A phenylalanine on a helix near the C-terminal end of bacterial ribosome-binding factor A is the landmark of the site addressed here. Beside it lie threonine-bearing strands, a loop carrying a leucine, and an N-terminal helix. The binder is a helical minibinder of 72 residues. All structures and effects described here come from computation, not from experiment.

Target sequence: MHVKRADRVGVLVQREISDLLLTKIKDPRLDLVTITQVRISDNLQSARIYFCAAGGDERKESVLAGFHSAVGYLKRELGCRLELRNVPELKFIYDESFDRAAALNEVFETMHNETN

Starting binder: EDEARREFRRLHRDINLYPFDGIPSLDELERRLRRLRRRVEASGLYGARMYRGLDFLERLIEFLRRREAAAQ

At the start, binder helix 3 lays F56, R59, L60 and F63 against that phenylalanine, target F98, while helix 1 covers target V11, R15, L22, L32 and T34. Each variant adds one mutation to the template, the best design so far, and is compared with it.

## N16L

Binder N16, on helix 1, rests against target T34 and hydrogen-bonds to it. Provided N16L is present, the binder's hold on the target is predicted to loosen. No reliable bound arrangement emerges, so the contacts cannot explain the loss, though leucine may be too bulky and nonpolar here. The template keeps N16.

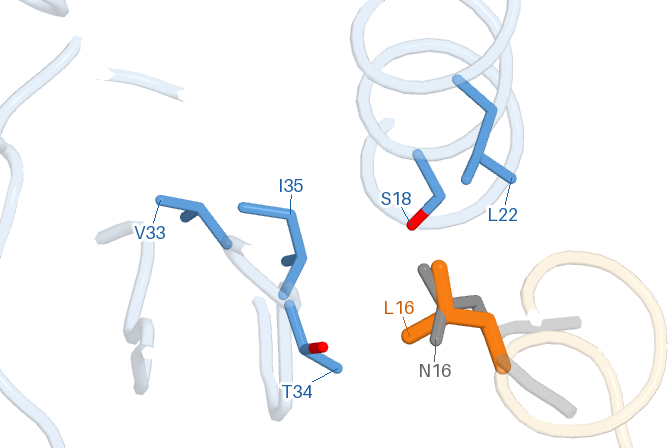
N16L near target S18, L22 and T34, with the old side chain in gray, the new one in orange and target residues in blue. Each close-up shows one of several predicted models, with close polar atoms joined by dashes; the text counts only contacts that most of the models share.

## R59V

Binder R59, on helix 3, lies against target F98. If R59V goes ahead, the template is expected to be roughly matched as a binder. Valine still meets F98 and adds target A102, suggesting that a small nonpolar surface can stand in for the arginine. The mutation is not kept.

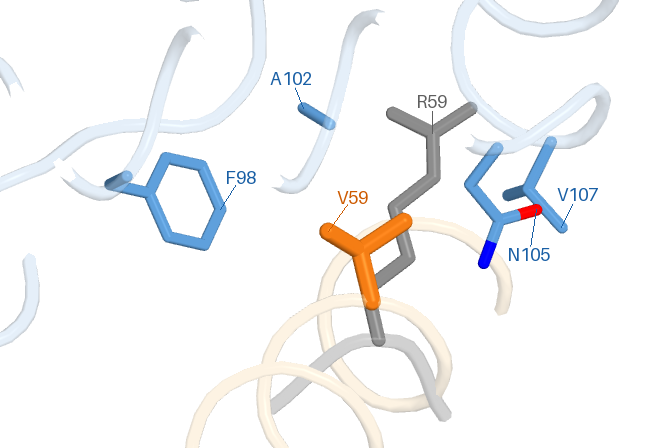
R59V beside target F98, A102 and N105.

## H12S

Binder H12, on helix 1, touches target L22 and L32 and hydrogen-bonds to T34. In the H12S variant, the modelled hold on the target is essentially unchanged. Serine only grazes L22, so the histidine's contacts seem to bring little net benefit. H12 stays in the template.

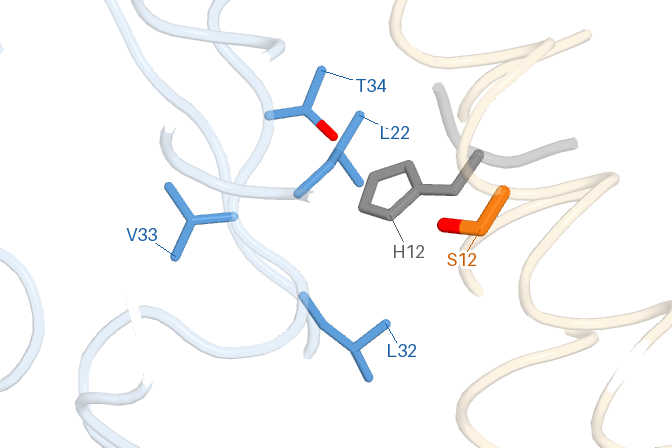
H12S with target L22, L32, V33 and T34.

## N16T

N16T replaces the binder asparagine that touches and hydrogen-bonds to target T34. With this mutation present, the hold is predicted to tighten. Threonine sits against T34 without the hydrogen bond, so no added contact explains the gain. Its compact, partly polar side chain may simply fit better. This variant becomes the template.

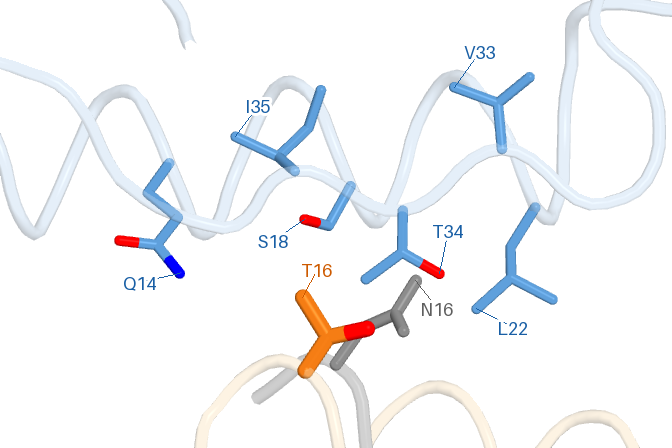
N16T among target S18, L22, V33 and T34.

## R52E

Binder R52, on helix 3, has no lasting contact with the target. If R52E reverses its charge, the variant is expected to bind about as well as the template. Glutamate just brushes target A54 and G55, probably too peripheral a position for charge to matter much. R52 is retained.

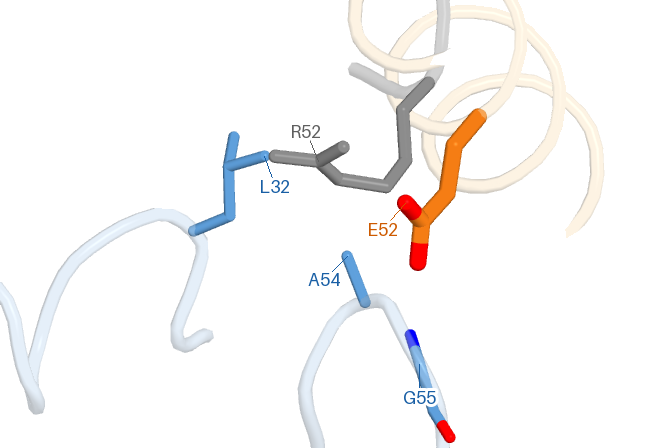
R52E near target L32, A54 and G55.

## R66M

Binder R66, toward the end of helix 3, makes only glancing contact with target A101. In the R66M variant, the computed hold is about the same. Methionine settles against target A101 and N105, but packing at this edge of the site apparently adds little. The template stands.

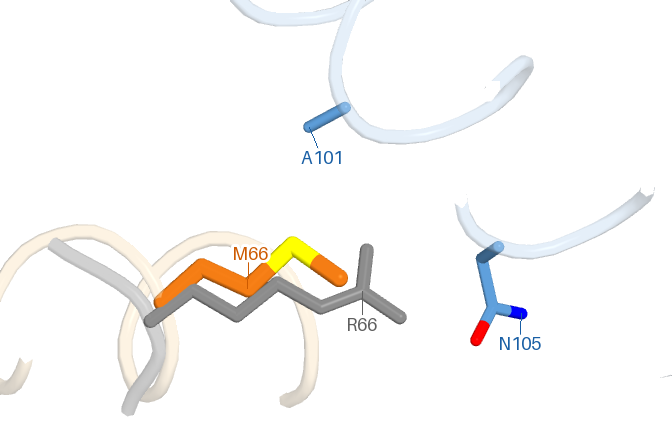
R66M alongside target A101 and N105.

## R59L

R59L changes the binder arginine that leans on target F98. With leucine there, the binder's grip is predicted to hold steady. The new side chain reaches target F98, A102 and N105. As with valine, covering more of this helix brings no clear gain, which suggests a tolerant position. The mutation is left out.

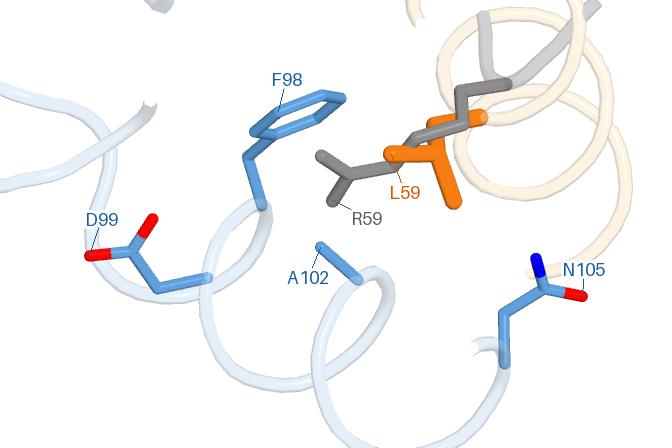
R59L with target F98, D99, A102 and N105.

## T16Q

Binder T16 sits against target T34. If T16Q goes ahead, the template is expected to remain the better binder. Glutamine hydrogen-bonds to target S18 and T34 and also touches L22, so the contacts alone do not explain the loss. Fitting and immobilizing a longer side chain may cost more than those bonds return. T16 stays.

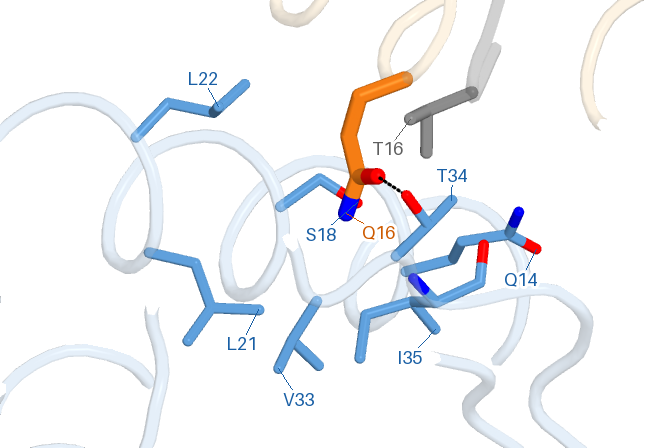
T16Q surrounded by target Q14, S18, L22 and T34.

## H12Y

In the current template, binder H12 hydrogen-bonds to target T34. In the H12Y variant, the predicted hold is stronger. Tyrosine keeps that bond, adds one to the backbone of target V33 and lies against L22 and L32, although binder T16 loses touch with T34. The larger ring likely covers the leucines while carrying its hydroxyl to the strand. H12Y joins N16T in the template.

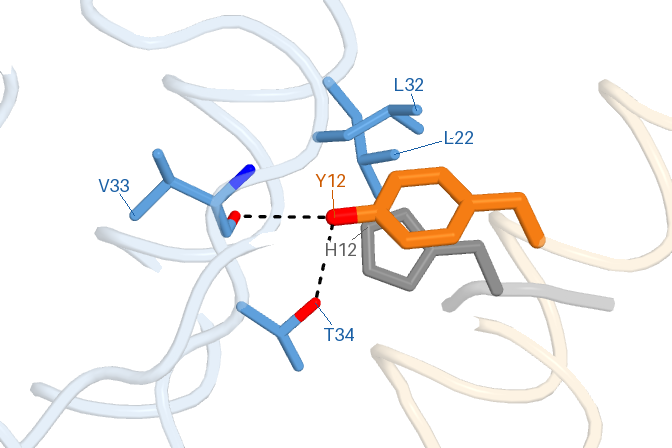
H12Y next to target L22, L32, V33 and T34.

## L60Q

Binder L60, on helix 3, contacts target T34 and F98. Provided L60Q is present, the hold is predicted to weaken. Glutamine keeps both neighbors and hydrogen-bonds to T34. Nearby contacts rearrange: binder T16 gains a bond to T34, binder Y12 trades its own for one to the backbone of target L32, and binder F56 loses L32. A polar amide probably suits this enclosed spot less well than leucine, which is retained.

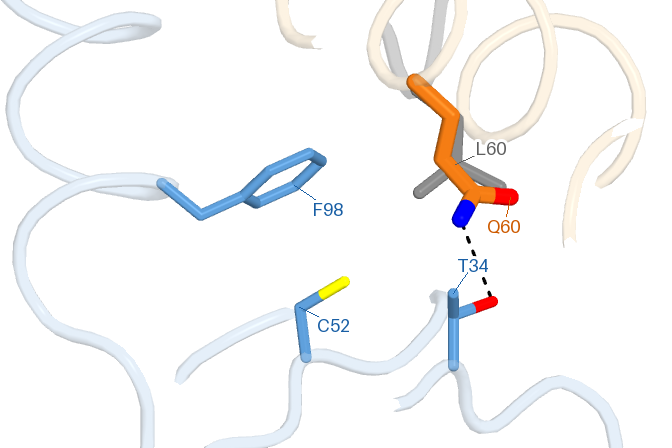
L60Q with target T34, C52 and F98.

## R66W

Binder R66 now rests on target A101. If R66W is made, the variant is expected to equal the template, more or less. Tryptophan finds no stable partner, while binder R49 gains a salt bridge to target D31. Together with the methionine result, this suggests that little depends on position 66. The template is unchanged.

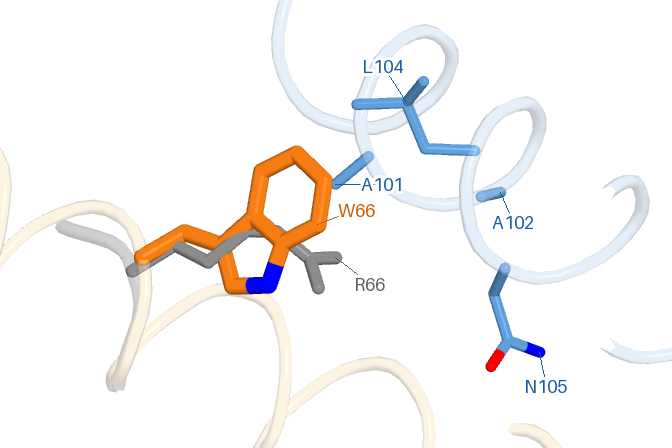
R66W near target A101, A102, L104 and N105.

## F56M

Binder F56, on helix 3, nestles among target L32, C52, A53, A54 and F98. In the F56M variant, the modelled hold is far weaker. The binder cannot be placed with any certainty, leaving no new contacts to interpret. Flexible methionine plausibly fails to fill this nonpolar pocket as a flat, rigid ring does. F56 stays.

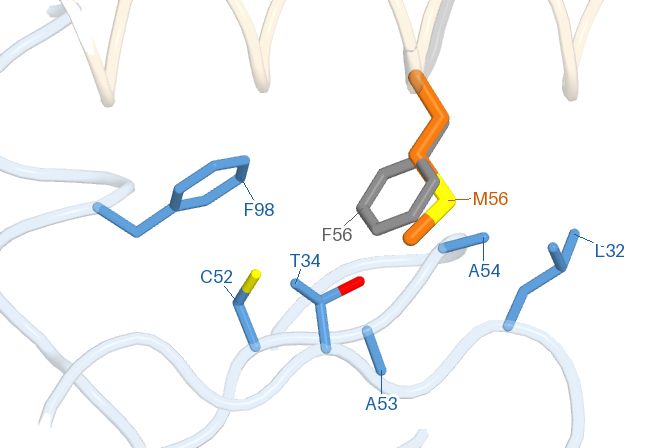
F56M laid onto the template's pose, with target L32, C52, A53, A54 and F98.

## F8I

Binder F8, on helix 1, lies against target L32. With F8I present, the hold is predicted to loosen sharply. Isoleucine makes no persistent contact, and binder F56 also parts from L32. The shorter, branched side chain probably cannot reach the target loop, and the ring may have helped seat its neighbors too. The template keeps F8.

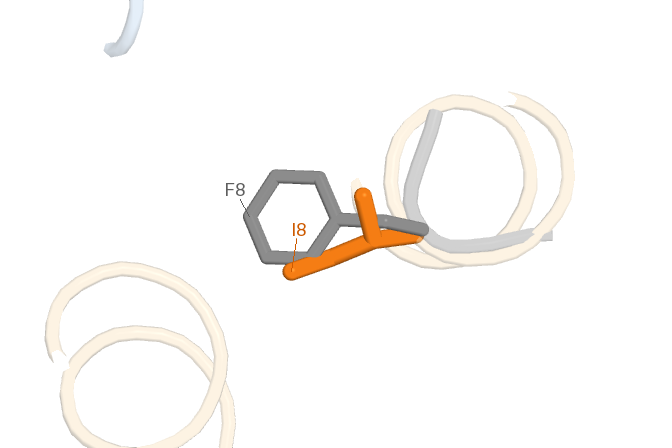
F8I with the old binder laid onto the new pose, where no target residue is close enough to be drawn.

## F56R

F56R replaces the binder ring that sits among target L32, C52, A53, A54 and F98. If it goes ahead, the template is expected to be by far the better binder. No trustworthy complex is obtained, so the cause is uncertain, but a charged group would pay heavily to shed its water in this nonpolar pocket. The mutation is dropped.

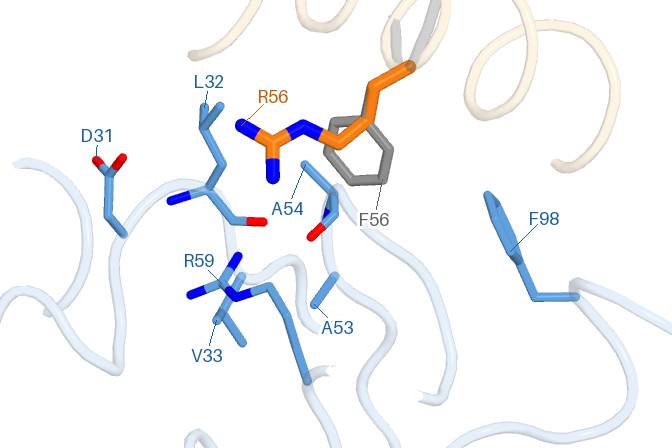
F56R laid onto the template's pose, with target D31, L32, A53, A54 and F98.

## F20T

Binder F20, at the end of helix 1, covers target V11, Q14 and R15. In the F20T variant, the computed hold is weaker. Threonine keeps no regular contact with the target. It is likely too small to span the valine and the carbon-rich stems of the glutamine and arginine. F20 is retained.

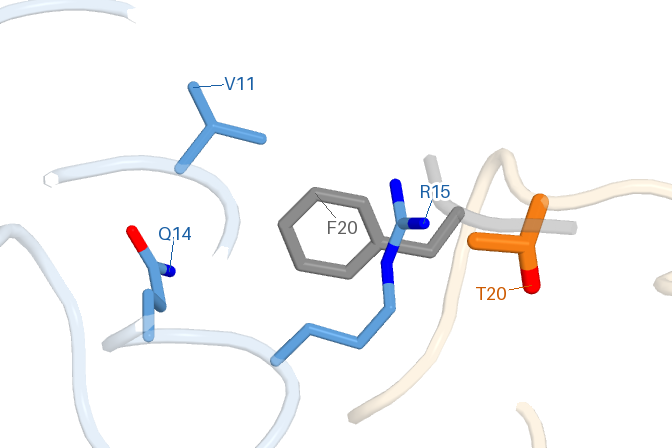
F20T opposite target V11, Q14 and R15.

## Y12I

Binder Y12 touches target L22 and L32 and hydrogen-bonds to T34 and the V33 backbone. Provided Y12I is present, the hold is predicted to loosen greatly. Isoleucine keeps only L22. Among other shifts, binder T16 and L17 move from target L22 to T34 and R15 respectively, and binder F20 loses R15. Nonpolar bulk seems a poor substitute for tyrosine's reach and hydroxyl, so Y12 stays.

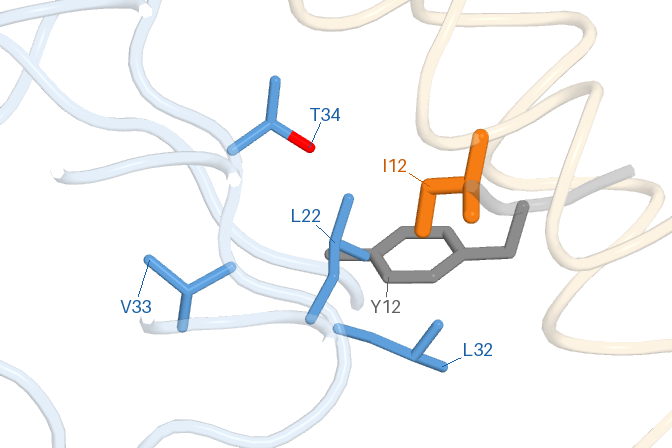
Y12I beside target L22, L32, V33 and T34.

## D21T

Binder D21, on helix 1, forms a salt bridge with target R15. If D21T goes ahead, the template is expected to be outperformed as a binder. Threonine has no consistent target contact, so the contacts do not account for the gain. Exposed salt bridges are often worth little, and the benefit may lie within the binder itself. The mutation is carried forward.

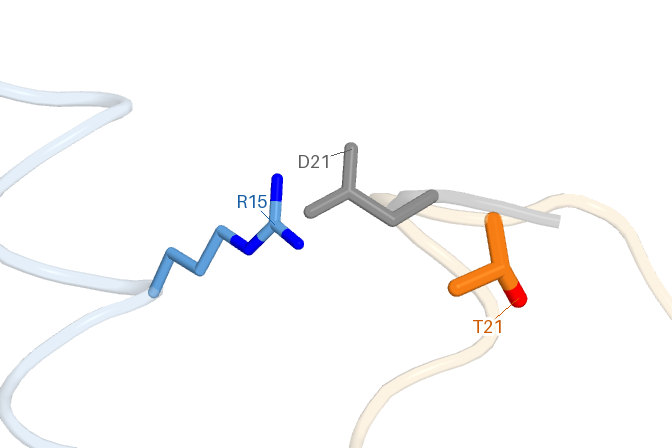
D21T with target R15.

## What the target wants

The best design overall is H12Y+N16T+D21T. It is predicted to bind far better than the start, and its interface is modelled with confidence.

Final binder: EDEARREFRRLYRDITLYPFTGIPSLDELERRLRRLRRRVEASGLYGARMYRGLDFLERLIEFLRRREAAAQ

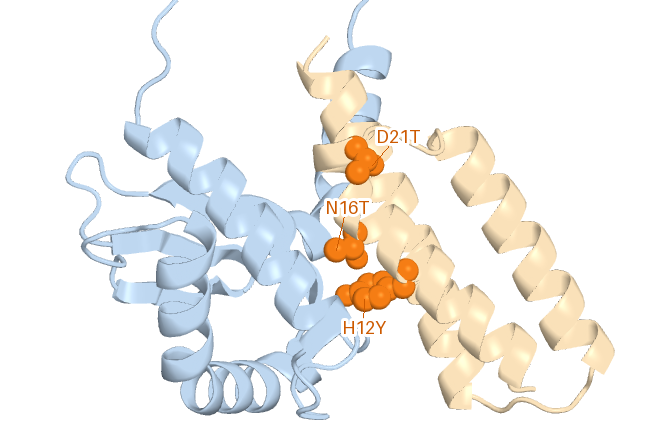
The whole final complex, with the target in pale blue, the binder in pale orange and the side chains of H12Y+N16T+D21T as orange spheres.

The predictions favor aromatic side chains on the target's nonpolar patches. Binder F56 fills the pocket between target L32, C52 to A54 and F98, binder F8 covers target L32, and binder F20 lies across target V11, Q14 and R15. At binder position 12 they favor tyrosine, which combines packing on target L22 and L32 with hydrogen bonds to V33 and T34. Compact threonine does best among the residues tried at 16, leucine is preferred to glutamine at 60, and threonine to aspartate at 21.

Binder positions 52, 59 and 66 tolerate the mutations tried without gaining from them. Binder F63 and R67 meet target T36, and binder R9 pairs with target D31, but their importance is untested. The predictions argue against replacing the rings at 8, 20 and 56, against isoleucine at 12, against leucine or glutamine at 16, and against assuming that an extra hydrogen bond or salt bridge means a tighter hold.